# Single replacements in a nanobody directed at ribosomal protein bS16

The target was small ribosomal subunit protein bS16 from Myxococcia.

Target sequence, possibly one domain of the protein: MTTIRLRRSGGRNEPYYQVVVADSRRARNGRCLEQLGHYAPRGSKSFAIDRERLAFWVQRGARLSRTVAELVARHPAPTEAPAASAAPAAQG

Starting nanobody, numbered sequentially rather than by an antibody scheme: EVQLVESGGGLVQAGGSLRLSCAASGSVSNILFMGWYRQAPGKQRVVVASILNGGDTYYSNSVKGRFTISRDNAKNTVYLQMNSLKPEDTAVYYCWLEKLGGPAYWGQGTQVTVSS

Predicted structure:
Amino acid sequence: MTTIRLRRSGGRNEPYYQVVVADSRRARNGRCLEQLGHYAPRGSKSFAIDRERLAFWVQRGARLSRTVAELVARHPAPTEAPAASAAPAAQG
Amino acid sequence: EVQLVESGGGLVQAGGSLRLSCAASGSVSNILFMGWYRQAPGKQRVVVASILNGGDTYYSNSVKGRFTISRDNAKNTVYLQMNSLKPEDTAVYYCWLEKLGGPAYWGQGTQVTVSS
């Protein structure tokens, strides 16, 4: 089973994670199939993921770990402008 | 392009329940997530619950055990059953849909107010 999960790479006081595609039959800290992004929960508090490559793997049956699913949901993709009815000027 | 229409918000006393609905129309193929965000006054919009294509669900810790997300694939509708409501659940709740590879789409929002 292919999963998309975090792999820790930061030091003890500076946690930093890679978002990786891994085969569940291989060692957790061994070779990954692809690196999709990164997550820095402290310091810059940044999260980045290649959504095109995420889509590629999900379409082929990859499952997101709970933590990766939470991160993707918290950092939504860029949106198209809201439909005109969704943004009345008065509420805006 | 996708349109999202929310319903079900309102005023309720603490301990009460509400059920939110969000109907999606338009180009509703290749969905990664559907779900709900909320924005309390003066706060950032934050995820409340999501449901992945395939049925896996996620809930924020503040709503686990109280809220349930579900999806009716035939109607392209997502629901949020909100039980045991607390004043801190007061917010505008937004339906949200993200396609594989993007983009994301948002509803207009529905106000939920929980009085003590």

All structures were predicted, and every judgement about binding was computed from their interfaces rather than measured.

## G101S

The first candidate put serine in place of Gly101, a CDR3 residue that only grazed the target's Arg51, Glu52 and Ala55. The calculation disfavored the replacement, and the starting design remained the baseline. Ser101 could not be placed with confidence. Glycine permits backbone conformations that other residues resist, and the loop may have needed that freedom.

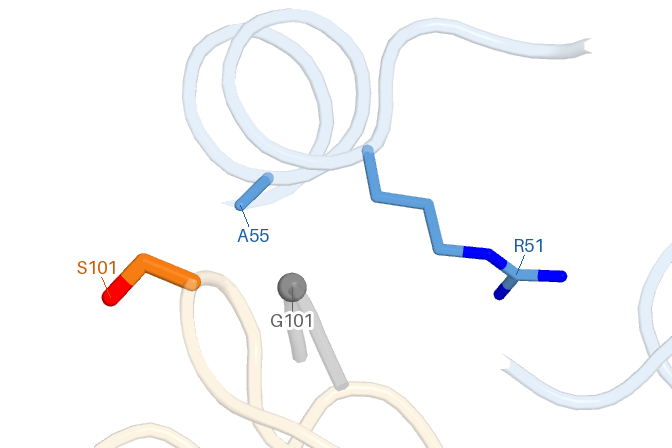
G101S is shown with the old residue in gray, the new side chain in orange, and target residues Arg51 and Ala55 in blue. Dashes in these pictures mark polar contacts in a single prediction; the discussion ignores those that don't recur across predictions.

## F33L

Phe33 in CDR1, which rested against the target's Val72, was changed to leucine. The predicted effect was negative, so phenylalanine stayed. No reliable position emerged for Leu33. Although also hydrophobic, leucine may have been too small to cover the surface that the aromatic ring occupied.

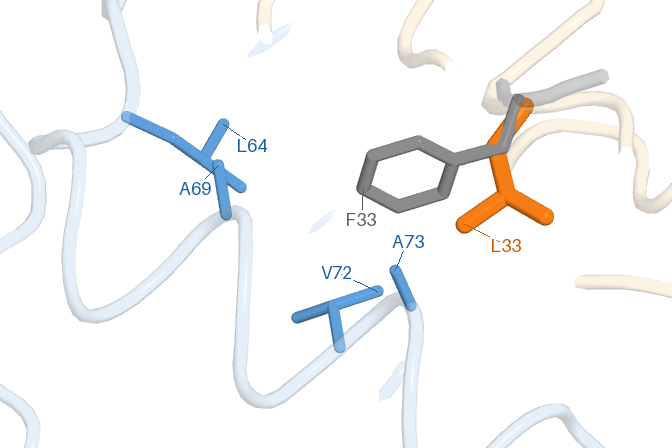
F33L is shown beside target residues Leu64, Ala69, Val72 and Ala73.

## E98D

Glu98 in CDR3 formed a salt bridge with the target's Arg51, and it both packed against target Ala77 and hydrogen-bonded to its backbone. Shortening it to aspartate was expected to hurt, and the replacement was dropped. The placement of Asp98 was uncertain. Because the charge was preserved, the likely problem was reach: with one methylene fewer, the carboxylate may have fallen short of its partners.

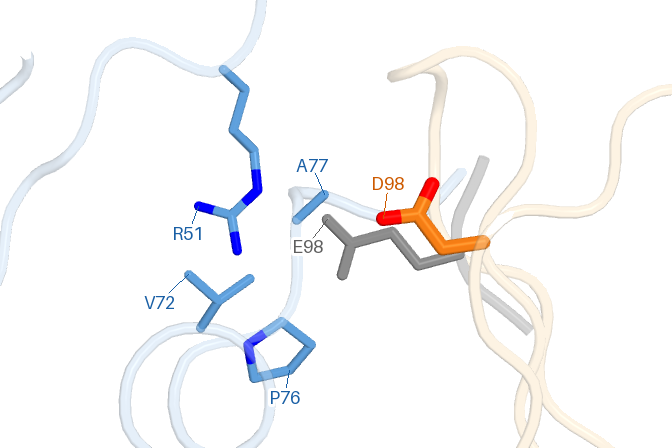
E98D is laid onto the baseline pose, with target residues Arg51, Val72, Pro76 and Ala77.

## A104S

Serine was next substituted for Ala104 in CDR3, which lay against the target's Ala77 and used its backbone to hydrogen-bond with target Pro78 and Thr79. This candidate was predicted to stabilize the complex greatly and became the baseline.

Ser104 kept the backbone pairing with Pro78 and gained a hydrogen bond to the backbone of Ala77, while the packing on Ala77 and the bond to Thr79 disappeared. Elsewhere, binder Tyr58 came to rest on target Arg66. Target loops often expose unpaired backbone groups, and a small hydroxyl probably satisfied one here without crowding the two chains.

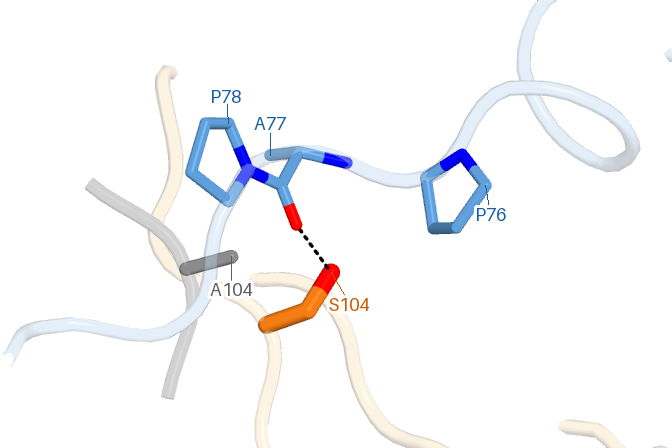
A104S is shown with target residues Pro76, Ala77 and Pro78.

## N53Y

Asn53 in CDR2, which had no persistent contact with the target, was exchanged for tyrosine. The calculation favored the change, and it was carried forward with A104S. Tyr53 found no steady partner either, although the neighboring binder residue Leu52 now packed against target Leu64. A shift in the loop was possible, but the tyrosine's own contacts did not explain the gain.

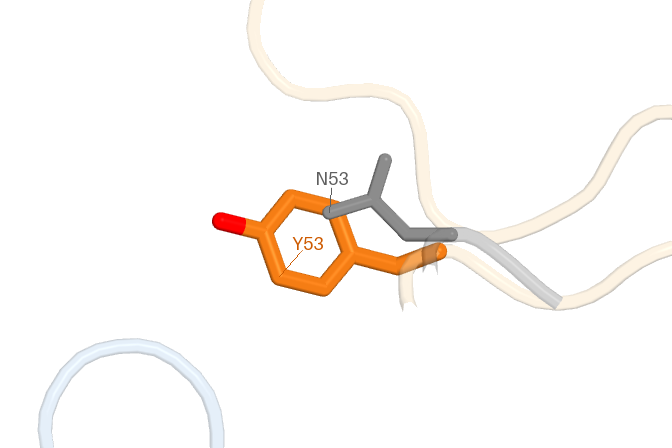
N53Y is shown with no target residue close enough to be drawn.

## L32F

Leu32 in CDR1, in glancing contact with the target's Leu54 and Val72, was enlarged to phenylalanine. The replacement was predicted to be tolerated but brought no clear benefit, and it was not kept. Phe32 packed against target Leu54, Val58 and Leu64, while binder Leu52 lost its contact with that same Leu64. The new hydrophobic packing may simply have offset what it displaced.

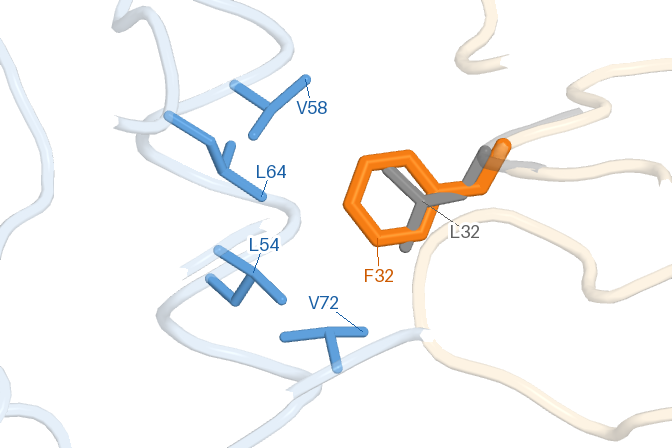
L32F is shown among target residues Leu54, Val58, Leu64 and Val72.

## P103L

Pro103 in CDR3 lay against the target's Thr79. Replacing it with leucine was predicted to be severely damaging, and the baseline was unchanged. The model offered no dependable arrangement for Leu103. Proline restricts the backbone, and in this baseline it may have helped hold the adjacent Ser104 against the target, though no contacts were available to support that reading.

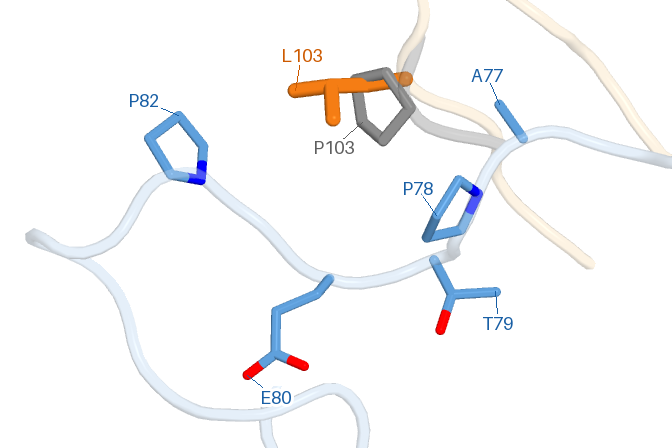
P103L is superimposed on the baseline pose, with target residues Ala77, Pro78, Thr79, Glu80 and Pro82.

## G101W

Tryptophan was tried in place of Gly101, which in this baseline lightly brushed the target's Arg51 and Ala55. The predicted effect was strongly negative, and glycine was retained. Where the indole would sit remained unresolved. As with serine, lost backbone freedom was a plausible cause, perhaps compounded here by bulk.

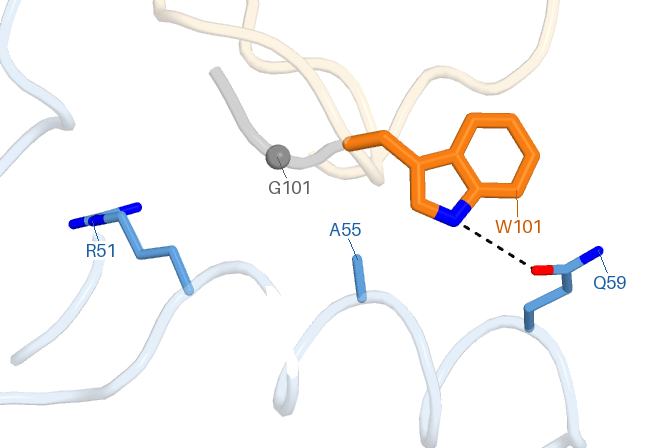
G101W is shown near target residues Arg51, Ala55 and Gln59.

## L52D

Leu52 in CDR2, which packed against the target's Leu64, was replaced by aspartate. The change was predicted to be advantageous, making A104S + N53Y + L52D the baseline.

Asp52 traded the hydrophobic contact for a salt bridge with target Arg63. Binder Tyr53 now lay against that arginine and hydrogen-bonded to the backbone of target Leu64, on which binder Phe33 also packed. In addition, the binder's Lys64 no longer sat near the like-charged target Arg66. The acid probably helped both by complementing a basic patch and by seating the neighboring residues more closely.

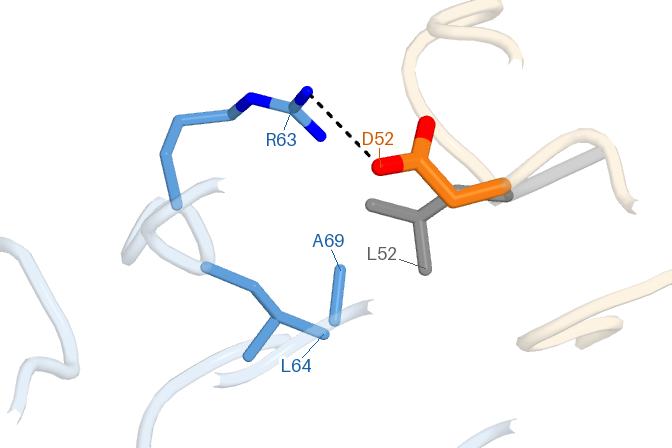
L52D is shown with target residues Arg63, Leu64 and Ala69.

## E98W

This candidate put tryptophan in place of Glu98, which still formed a salt bridge with target Arg51 and held target Ala77 through packing and a bond to its backbone. It was predicted to destabilize the complex and was set aside.

Trp98 packed against target Arg51, Val72, Pro76 and Ala77 but made neither polar interaction, and binder Val47 lost contact with target Arg74. Taken with E98D, this suggested that the position needed both the charge and the length of glutamate, for which broader packing was no substitute.

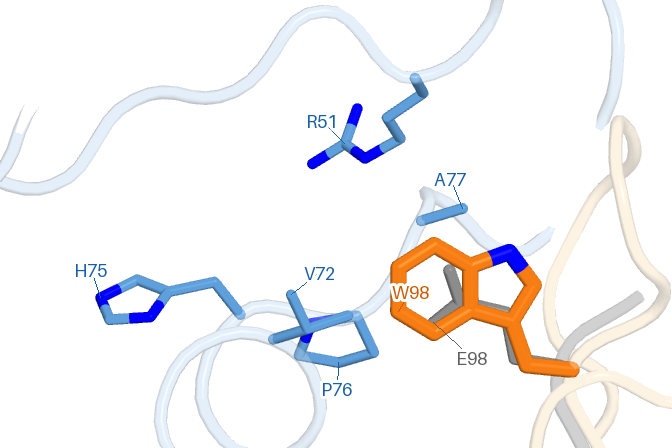
E98W is shown with target residues Arg51, Val72, His75, Pro76 and Ala77.

## Y53D

By this stage, Tyr53 packed against the target's Val58, Arg63 and Leu64 and hydrogen-bonded to the target backbone at Ala62 and Leu64. Changing it to aspartate was heavily disfavored by the calculation, so tyrosine stayed. Asp53 could not be located reliably. A short acid presumably could not reproduce the ring's packing, and it may also have been repelled by the binder's own Asp52 and Asp56.

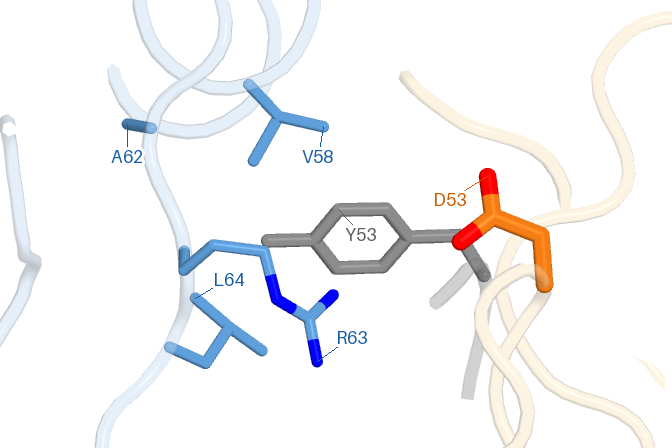
Y53D is laid onto the baseline pose, with target residues Val58, Ala62, Arg63 and Leu64.

## G101L

Gly101, still only skimming the target's Arg51 and Ala55, was changed to leucine. The replacement was predicted to be damaging and was discarded. Leu101 did settle against target Glu52 and Ala55, and binder Glu98 gained packing on target Pro76, so the contacts did not account for the loss. Since serine, tryptophan and leucine all fared worse than glycine, a backbone requirement remained the simplest inference.

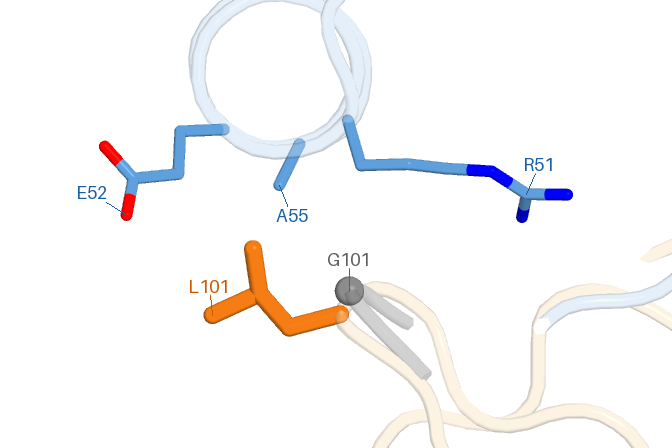
G101L is shown with the old binder laid onto the new pose, beside target residues Arg51, Glu52 and Ala55.

## G54Y

Gly54 in CDR2, which scarcely reached the target's Arg63, was replaced by tyrosine. The replacement was expected to hurt and was not adopted.

Tyr54 hydrogen-bonded to the backbone of target Val58 and Gly61 and packed against both, as well as Arg63. However, the binder lost the salt bridge from Asp52 to target Arg63, the bond from Tyr53 to target Ala62, and the packing of Phe33 on target Ala73. Its Lys64 also returned to the vicinity of target Arg66. The ring apparently gained its contacts at the expense of a better arrangement.

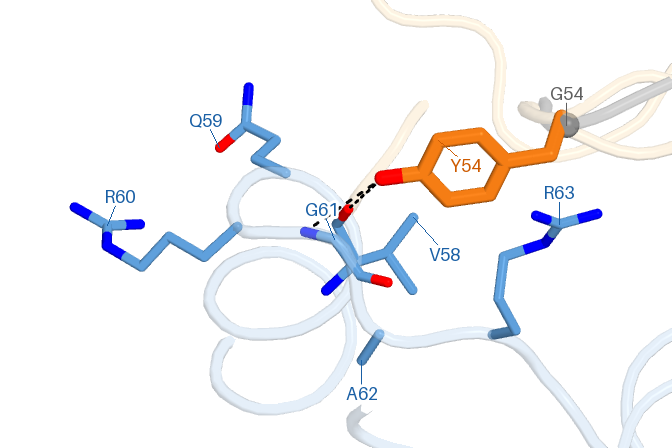
G54Y is shown with the old binder laid onto the new pose, beside target residues Val58 through Arg63.

## Y58F

Tyr58 in CDR2 rested on the target's Arg66, Ala69 and Glu70, and changing it to phenylalanine removed only its hydroxyl. The calculation disfavored this candidate, leaving the baseline as it was. Of those partners Phe58 kept only Glu70, and binder Phe33 lost its packing on target Leu64. The hydroxyl may have helped orient the ring along this charged stretch of helix, although no hydrogen bond had been identified for it.

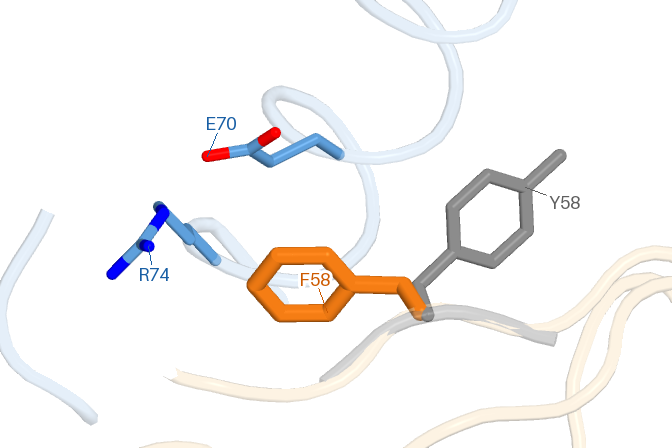
Y58F is shown with the old binder laid onto the new pose, beside target residues Glu70 and Arg74.

## S50H

Histidine was substituted for Ser50 in CDR2, which made only marginal contact with the target's Ala73. The predicted effect was neutral, and serine was retained. His50 packed against Ala73 and hydrogen-bonded to the backbone of target Ala69, while binder Val47 lost its contact with target Arg74. The gains and the loss may have roughly cancelled.

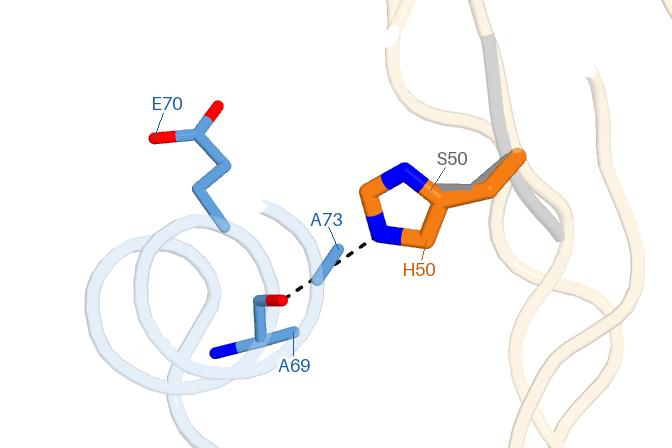
S50H is shown with target residues Ala69, Glu70 and Ala73.

## P103L in the presence of L52D

Pro103, still resting on the target's Thr79, was again changed to leucine, now in a baseline that included L52D. This time the replacement was predicted to be tolerated, though it offered no clear gain and was not kept. Leu103 packed against target Glu80 instead of Thr79. The contrast with the earlier large loss suggested that the added CDR2 contacts had made the complex less dependent on the proline.

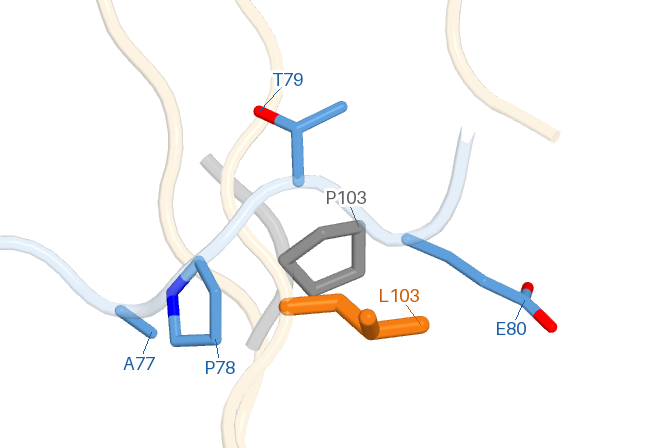
P103L is shown with target residues Ala77, Pro78, Thr79 and Glu80.

## The resulting design

The best design overall was L52D + N53Y + A104S. Its interface was modelled with confidence, and the calculation favored it over the starting nanobody by a wide margin.

Final sequence: EVQLVESGGGLVQAGGSLRLSCAASGSVSNILFMGWYRQAPGKQRVVVASIDYGGDTYYSNSVKGRFTISRDNAKNTVYLQMNSLKPEDTAVYYCWLEKLGGPSYWGQGTQVTVSS

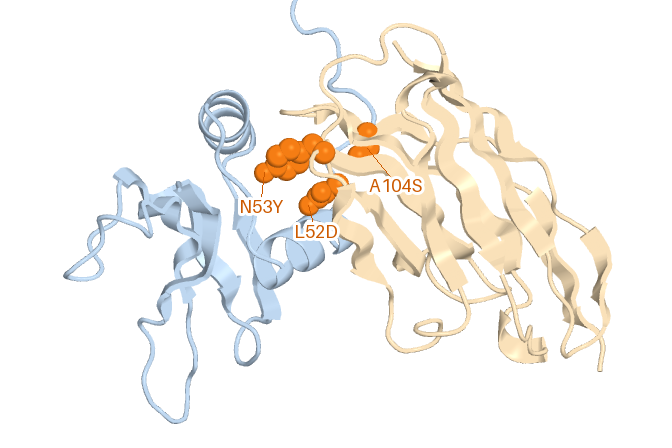
The whole final complex is shown with the target in pale blue, the binder in pale orange, and the side chains of L52D + N53Y + A104S as orange spheres.

The predictions favored a binder that met the target's Arg51 and Arg63 with acids: a full-length glutamate at position 98 for the former, and aspartates at 52 and 56 for the latter. They also favored aromatic rings on the neighboring surface, with Phe33 covering target Leu64, Ala69, Val72 and Ala73, Tyr53 against target Val58, Arg63 and Leu64, and Tyr58, hydroxyl included, along target Arg66, Ala69 and Glu70. At position 104, a small hydrogen-bonding side chain suited the target backbone at Ala77. Binder Tyr37, Trp96 and Trp106 around target Pro76, and binder Leu100 on target Ala55, Val58 and Gln59, supplied further packing but were never varied.

The calculation disfavored shortening or removing the acid at 98, giving up the rings at 33 or 53, and every side chain tried in place of Gly54 or Gly101. Larger residues that added contacts while displacing existing ones brought no predicted benefit, and were expected to hurt where a salt bridge to target Arg51 or Arg63 was lost.